The surface that this binder covers is a patch of strands and loops, with a little helix at one edge, where aromatic side chains lie among charged and polar ones. It belongs to multiubiquitin from Bacteroidota, and the sequence here may be a single domain of that protein. All structures and binding effects described below come from computational prediction, not from measurement.

The target sequence: MKDFLIDFDGKQIKAIIVNEKNYFGNSPVSHEFSYSYQFIVNNKKFRSNSRDSDLNIGDSICVEYSKTYPNFNRVLTDN

The starting design, a minibinder of 67 residues: SEYKKMIVDALISIINILNDTVTKLEEIKEEEEEEDEEIQEALQGLISILNAAIEDLKEIVEEILEQ

Predicted structure:
């Protein structure tokens, strides 16, 4: 797992699933997609592909982002 | 190395610009929600392309840092 920036100074935040589709592969006719999650840090929006087609718009999930570079973020898994 | 840091810094700057652009496109898409469906689909397609590019650039940054 190559998340060096997050591992350095990660912070946890609640993110919301938004209506921003990310299609799987490079086939637009597949119609398989996942929504992005979104969060706000210092009044700026950041987002990434949730990679989870079971999540729906409005769902809340926990993510971890790099404090210095919040564009580097990931979904927190339950442990 | 100095070149490694310069490349990473440039890539991170590009990622920030692309992220800002996606934010602006989403605002336009929401403000013009009642506009032509073809325009809405084009905006969504552009946002999807930019998000894919951002993901690719982030992977490149992490690969460079691994070295």
């Amino acid at each position: 797992m190559k998340d060096f920036l997050i591992d350095f100074d990660g912070k946890q935040i609640k993110a919301i699933i938004v209506n921003e589709k990310n299609y799987f592969g490079n086939s637009p006719v597949s119609h398989e997609f996942s929504y992005s999650y979104q969060f706000i840090v210092n009044n700026k929006k950041f987002r990434s592909n949730s990679r989870d087609s079971d999540l729906n718009i409005g769902d809340s999930i926990c993510v971890e982002y790099s404090k210095t570079y919040p564009n580097f973020n990931r979904v927190l898994t339950d442990n | 190395s100095e070149y490694k840091k310069m490349i990473v810094d440039a890539l991170i700057s590009i990622i920030n610009i692309l992220n800002d652009t996606v934010t602006k496109l989403e605002e336009i898409k929401e403000e013009e929600e009642e506009e032509d469906e073809e325009i809405q689909e084009a905006l969504q397609g552009l946002i999807s392309i930019l998000n894919a590019a951002i993901e690719d650039l982030k992977e490149i940054v992490e690969e460079i840092l691994e070295q």

Two binder helices meet the target. The first runs past the target's Tyr69, Asn71, Lys44 and Arg47. The second stretches from the target's Glu20 and Tyr23, past Arg51, to Phe4 and Leu5. Both touch the target's Phe72. Every substitution is made in the binder, on the best design so far, called the current lead.

What happens with aspartate in place of Glu55, on the second helix? The mutant is predicted to bind better. Both acids form a salt bridge with the target's Arg51, so the type of contact does not change. Aspartate is one carbon shorter and may hold that pairing with less flexibility to give up. This mutant becomes the current lead.

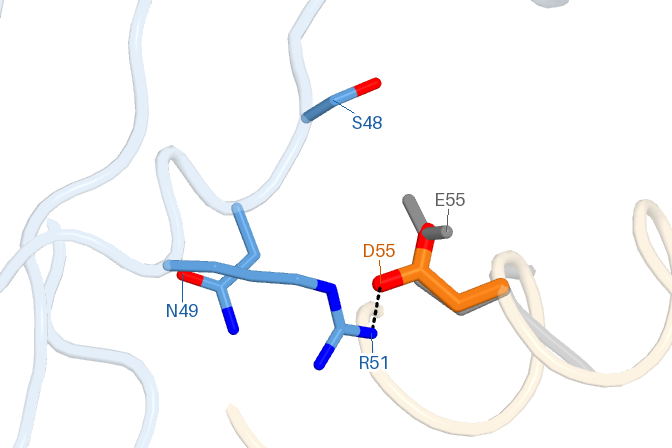
Aspartate (orange, new) in place of Glu55 (gray, old), with the target's Ser48, Asn49 and Arg51 in blue. These views use one predicted model apiece and draw its polar contacts as dashes; a bond that most other predictions lack is treated as absent in the text.

How does the first helix take glutamine in place of both Asn16 and Asp20, with aspartate in place of Thr23? Predicted binding is about the same, and the current lead stays. Gln16 keeps the hydrogen bond to the target's Asn71. Gln20 gives up a salt bridge with the target's Lys44, while Asp23 turns a hydrogen bond with the target's Arg47 into a salt bridge. The binder's Asn19 also loses hydrogen bonds, so gains and losses may cancel.

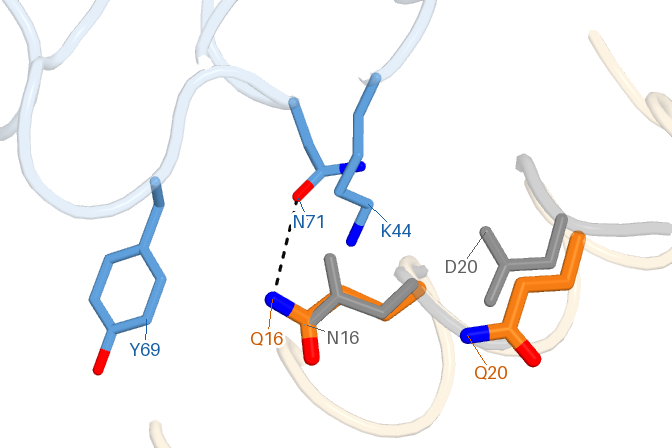
Glutamine in place of Asn16 and Asp20, near the target's Lys44, Tyr69 and Asn71.

What does histidine in place of Gly45 do on the second helix? The calculation shows no real preference, so glycine remains. Glycine only grazes the target's Tyr23, whereas histidine hydrogen-bonds to the target's backbone at Asn26 and rests against its Pro28. Added contacts need not add up to a better design.

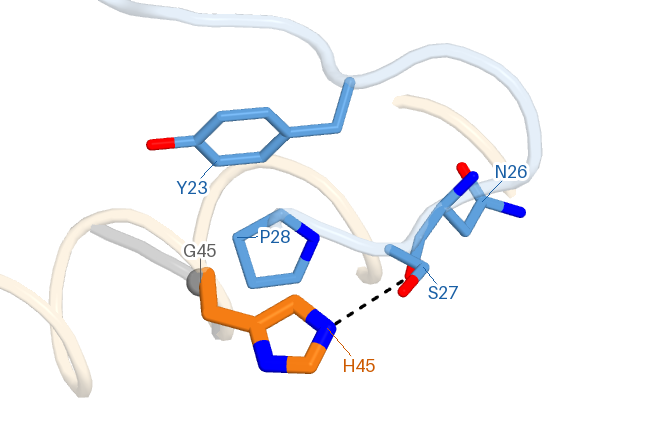
Histidine in place of Gly45, with the target's Tyr23, Asn26, Ser27 and Pro28.

And phenylalanine in place of Lys58, further along that helix? It is predicted to weaken binding greatly. Lysine lies against the target's Asn71 and Phe72 and hydrogen-bonds to the target's Ser48 and Asn71 backbone. The mutant cannot be placed reliably on the target, so its contacts are unknown. A phenyl ring cannot donate those hydrogen bonds, which is a plausible cause.

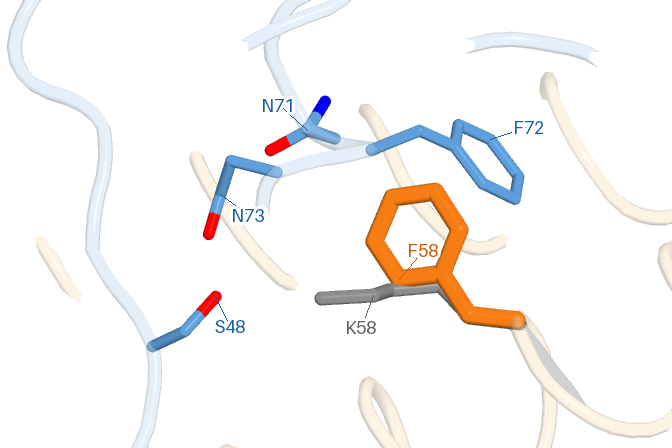
Phenylalanine in place of Lys58, overlaid on the earlier design's pose, with the target's Ser48, Asn71, Phe72 and Asn73.

What follows from asparagine in place of Asp55? This mutant is predicted to bind worse. The salt bridge with the target's Arg51 disappears, and asparagine finds no lasting partner. The binder's Gln44 and Ser48 also lose hydrogen bonds to the target's Tyr23. Because asparagine has nearly the shape of aspartate, the negative charge appears to be what matters.

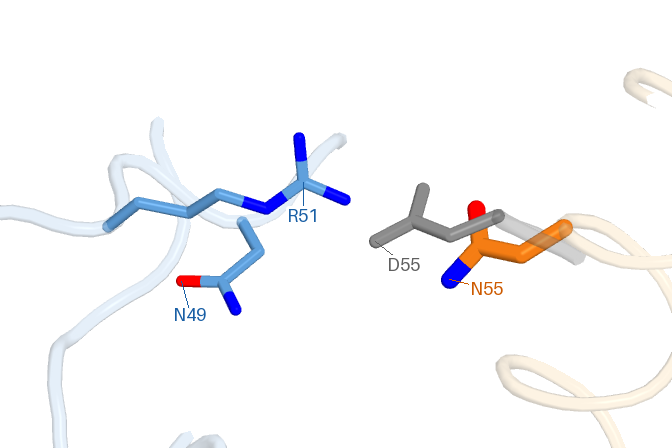
Asparagine in place of Asp55, beside the target's Asn49 and Arg51.

How does leucine in place of Ala52 fare, on the second helix? The calculation disfavors it. Alanine just brushes the target's Asn26, and leucine settles against nothing on the target. Elsewhere, the binder's Glu26 leaves the target's Glu20, and its Gln44 loses contacts with the target's Lys21 and Tyr23. The extra bulk may disturb how the helices sit.

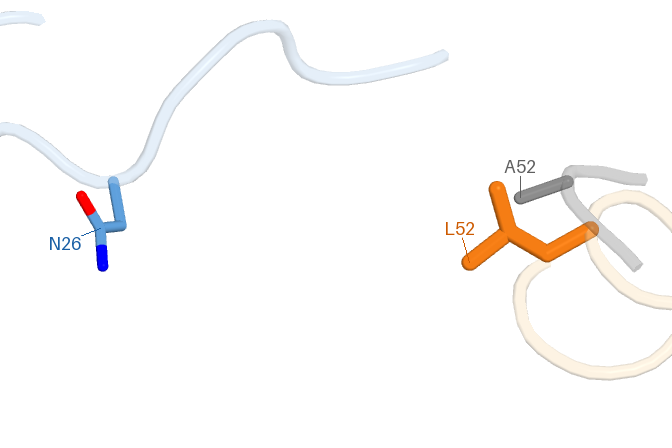
Leucine in place of Ala52, near the target's Asn26.

What about isoleucine in place of Thr23, on the first helix? Binding is predicted to be much weaker. Isoleucine leans on the target's Lys45 and Arg47 but lacks the hydroxyl for threonine's hydrogen bond to that arginine. The binder's Asn19 and Val22 lose their hold on it too, and a new salt bridge from the binder's Glu27 to the target's Lys45 does not compensate. Since aspartate is tolerated here in an earlier combination, a polar partner for the arginine seems important.

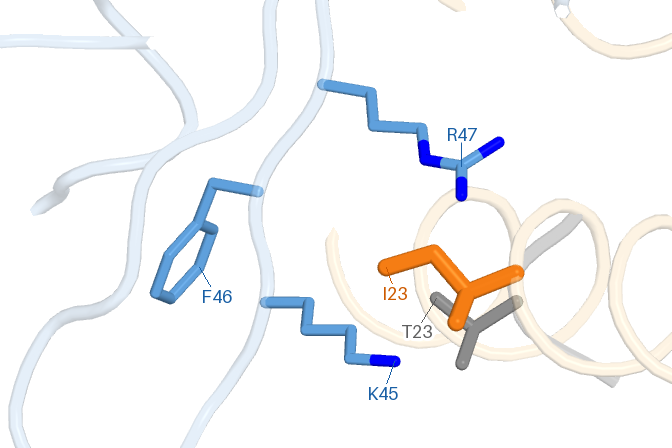
Isoleucine in place of Thr23, with the target's Lys45, Phe46 and Arg47.

What comes of threonine in place of Gln44, on the second helix? Predicted binding hardly moves, and glutamine is kept. Threonine still touches the target's Tyr23, but lacks glutamine's hydrogen bond to it and its contact with the target's Lys21. Those interactions seem to contribute little.

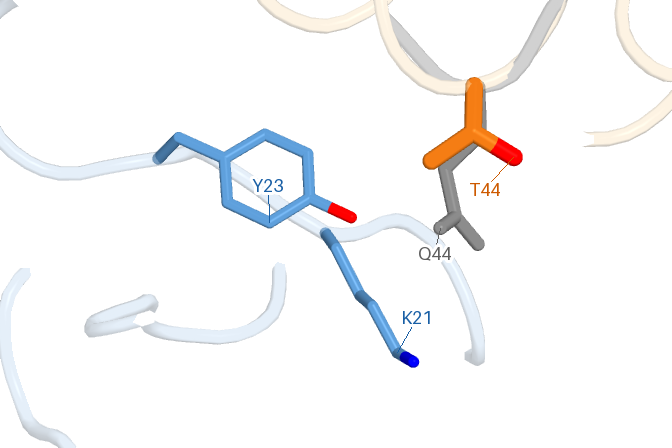
Threonine in place of Gln44, beside the target's Lys21 and Tyr23.

How does a mutant do with valine in place of Thr23, tyrosine in place of Asn51 and phenylalanine in place of Lys58? It is strongly disfavored by the calculation. No dependable arrangement of the complex emerges. The original residues all make hydrogen bonds across the interface, Asn51 with the target's Glu20 and Asn22. Phe58 is already very damaging alone, so the other two substitutions cannot be judged.

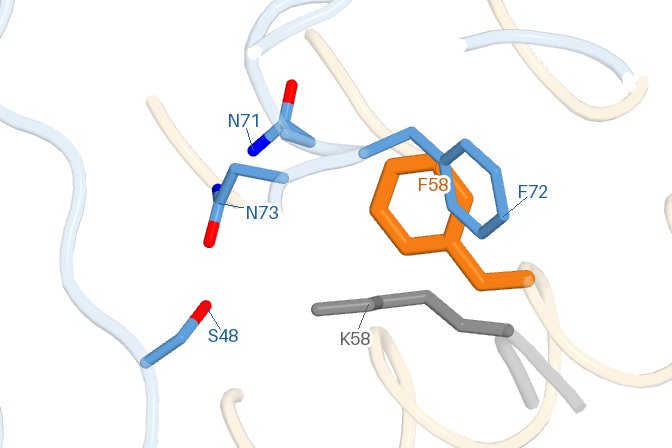
Phenylalanine in place of Lys58, with the target's Ser48, Asn71, Phe72 and Asn73.

What is the effect of arginine in place of Ile12, with glutamate in place of both Gly45 and the binder's Ser48? Together they are predicted to weaken binding sharply. On the first helix, Arg12 keeps isoleucine's contacts with the target's Tyr69 and Phe72, hydrogen-bonds to that tyrosine and reaches the target's Leu5. Neither glutamate finds a stable partner, however, and the serine's hydrogen bond to the target's Tyr23 backbone is gone. The binder shifts, and its Asn19 loses hydrogen bonds to the target's Arg47. No single substitution can be blamed.

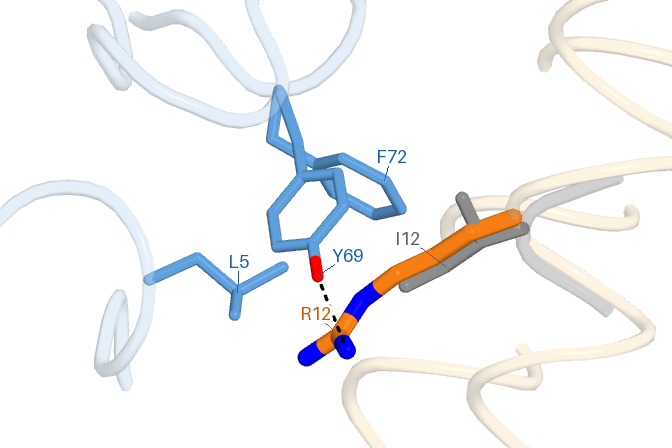
Arginine in place of Ile12, with the target's Leu5, Tyr69 and Phe72.

What if the binder has threonine in place of Ile15, tryptophan in place of Ser48 and glycine in place of Asn51? It is predicted to bind far worse. Its position on the target is too uncertain to read contacts from. In the current lead, Ile15 rests on the target's Asn71 and Phe72, the serine meets the target's Tyr23, and Asn51 hydrogen-bonds to the target's Glu20 and Asn22. Lost packing, crowding by tryptophan or a helix loosened by glycine could each contribute.

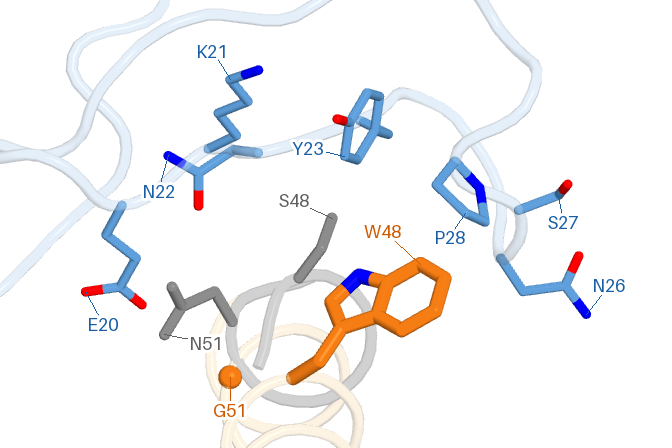
Tryptophan in place of the binder's Ser48 and glycine in place of Asn51, near the target's Glu20, Asn22, Tyr23 and Asn26.

Where does alanine in place of Gln44 leave the design? It comes out about level in the calculation, and the current lead stands. Alanine scarcely reaches the target's Tyr23 and has no contact with its Lys21. As with threonine, giving up glutamine's interactions seems to cost little.

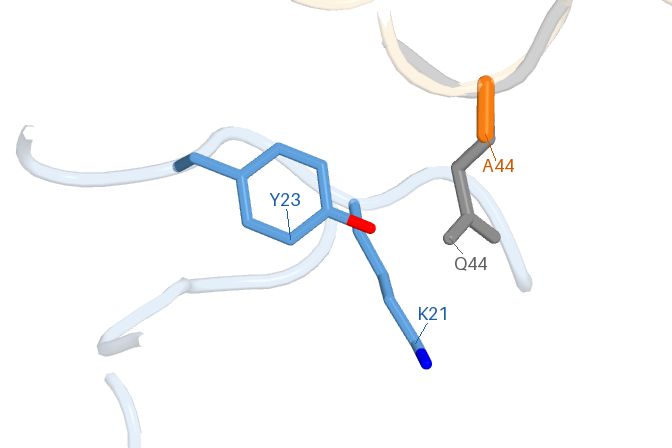
Alanine in place of Gln44, beside the target's Lys21 and Tyr23.

How does the second helix take aspartate in place of Asn51, threonine in place of Glu62 and phenylalanine in place of Leu65? Predicted binding weakens greatly. The mutant yields no trustworthy model of the complex. Aspartate would bring a negative charge to where Asn51 hydrogen-bonds with the target's acidic Glu20, and the other two substitutions alter residues that cover the target's Lys2 to Leu5. Either could be harmful, but the effects cannot be separated.

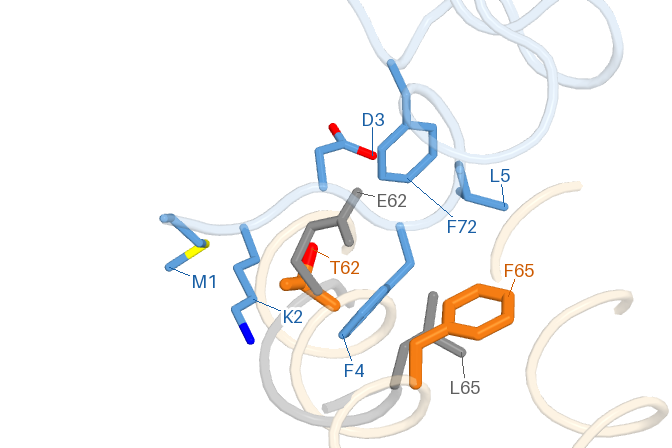
Threonine in place of Glu62 and phenylalanine in place of Leu65, with the target's Met1 to Leu5 and Phe72.

What happens on the first helix with aspartate in place of Asn16, isoleucine in place of Val22 and glutamine in place of Glu26? The combination is predicted to strengthen binding. Asp16 keeps the hydrogen bond to the target's Asn71 and adds a salt bridge with its Lys44. Ile22 lies against the target's Arg47, as valine does. Gln26 removes a negative charge from beside the target's Glu20, probably easing repulsion. None can be credited alone, and all three pass into the new current lead.

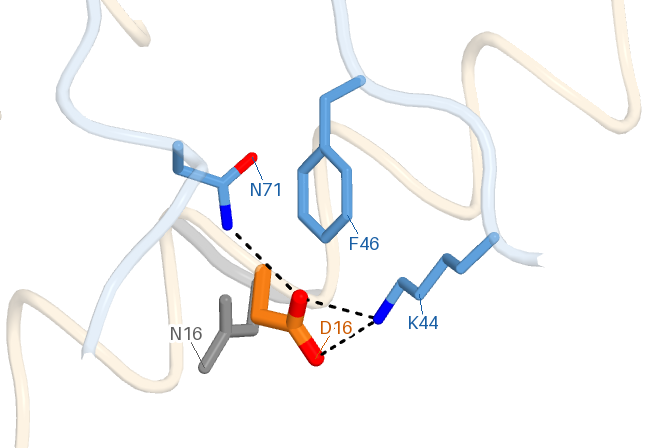
Aspartate in place of Asn16, with the target's Lys44, Phe46 and Asn71.

What does valine in place of Glu62 do, near the end of the second helix? The mutant is predicted to bind worse. Glutamate sits close to the like charge of the target's Asp3, but it also contacts the target's Lys2, Phe4 and Phe72 and hydrogen-bonds to the Phe4 backbone. Valine touches only Asp3. Removing the repulsion apparently does not repay the lost reach.

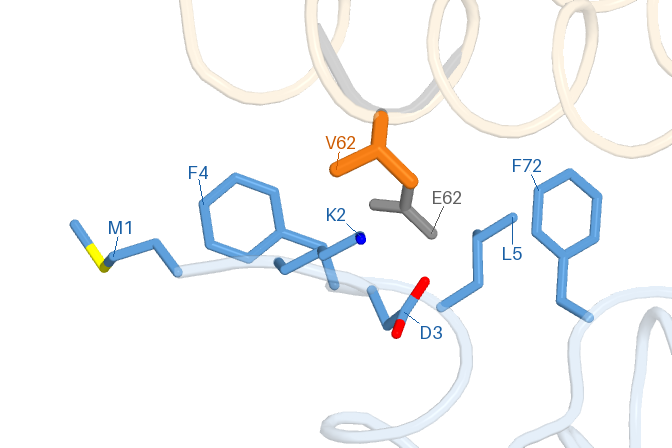
Valine in place of Glu62, with the target's Met1 to Leu5 and Phe72.

And proline in place of Asp16? The calculation disfavors it heavily. The salt bridge with the target's Lys44 and the hydrogen bond to its Asn71 give way to a glancing contact with that asparagine. The binder's Asn19 and Lys58 lose contacts as well. Proline lacks the backbone amide hydrogen that a helix uses, so distortion may explain the wider damage.

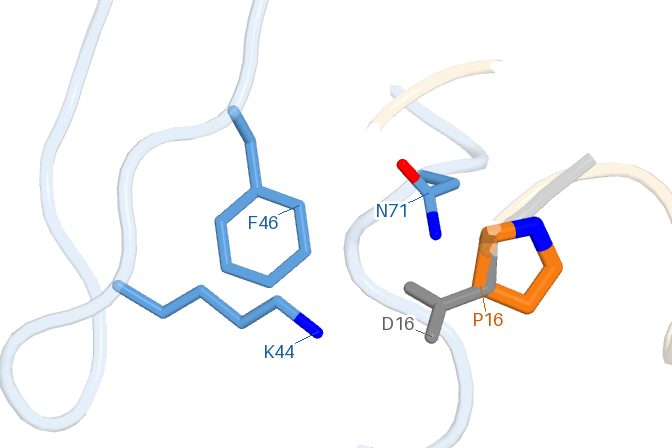
Proline in place of Asp16, with the target's Lys44, Phe46 and Asn71.

What results from tyrosine in place of Ile12, valine in place of Lys58 and glycine in place of Glu66? These are predicted to weaken binding. Tyr12 keeps isoleucine's contacts and adds the target's Leu5. Val58 still meets the target's Phe72 but makes none of lysine's hydrogen bonds, and Gly66 all but loses the target's Phe4. Losing lysine is a reasonable suspect, given the phenylalanine mutant, though it is not isolated here.

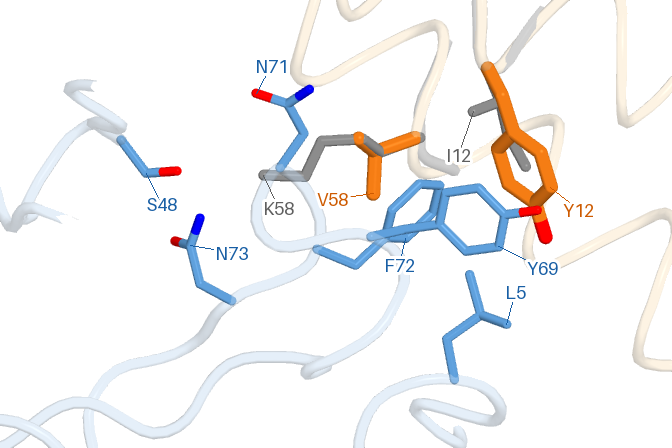
Valine in place of Lys58 and tyrosine in place of Ile12, near the target's Leu5, Ser48, Tyr69, Asn71 and Phe72.

How does the design fare with phenylalanine in place of Ile22, lysine in place of Ala52 and isoleucine in place of Glu66? It is predicted to bind much worse. Phe22 stays on the target's Arg47 and extends to its Glu20, but Lys52 has no consistent partner, and Ile66 leaves the target's Phe4. The binder's Asp16 loses its salt bridge, and its Asn19 loses hydrogen bonds. Larger side chains may unsettle this polar network, though which is responsible is unclear.

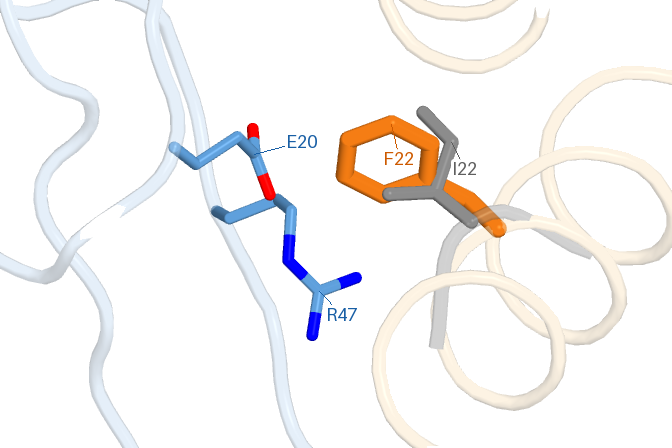
Phenylalanine in place of Ile22, with the target's Glu20 and Arg47.

What comes of glutamine in place of Asp16? Predicted binding is essentially unchanged, and aspartate stays. Glutamine only skims the target's Tyr69 and Asn71, with neither aspartate's salt bridge nor its hydrogen bond. This suggests that proline's harm comes mainly through the backbone, and that the earlier gain from three substitutions need not rest on Asp16.

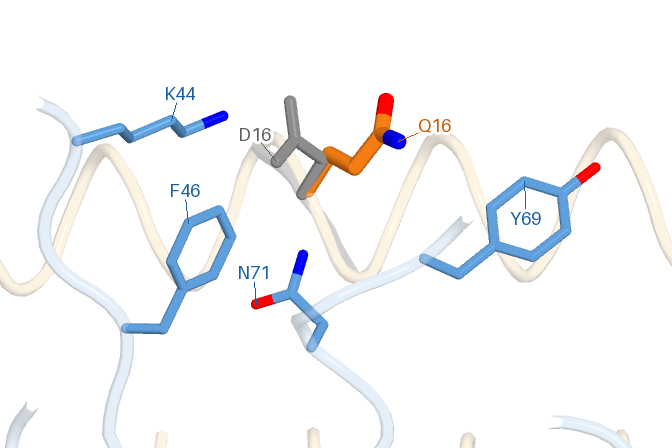
Glutamine in place of Asp16, with the target's Lys44, Phe46, Tyr69 and Asn71.

The best design overall has aspartate in place of both Asn16 and Glu55, isoleucine in place of Val22 and glutamine in place of Glu26. It is predicted to bind far better than the starting design, and its interface is modelled with confidence.

Its sequence: SEYKKMIVDALISIIDILNDTITKLQEIKEEEEEEDEEIQEALQGLISILNAAIDDLKEIVEEILEQ

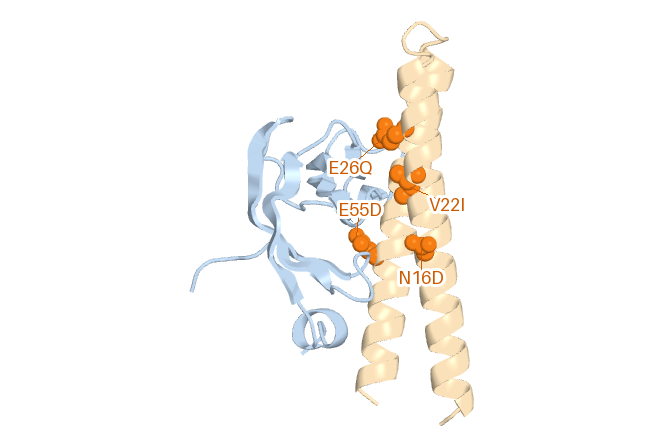
The whole final complex, with the target pale blue, the binder pale orange and the side chains that differ from the start as orange spheres.

Against this target, the predictions favor polar side chains matched to particular partners. The clearest cases are lysine at binder position 58, hydrogen-bonding to the target's Ser48 and Asn71; a short acid at 55, facing the target's Arg51; and a small polar residue such as threonine at 23, holding the target's Arg47 together with the binder's Asn19. At 62, glutamate is preferred to valine for reaching the target's first few residues. Asp16, Ile22 and a neutral Gln26 are favored as a set, although glutamine serves about as well at 16.

The favored binder also keeps hydrophobic Ile12, Ile15, Val61 and Leu65 over the target's Tyr69, Phe72 and Leu5, and its own Ser48 and Asn51 along the target's Glu20 to Tyr23, though none of these is tested alone. Binder positions 44 and 45 appear more forgiving. The predictions argue against proline within the first helix, bulky side chains at 52, and nonpolar replacements for the hydrogen-bonding residues at 23, 58 and 62.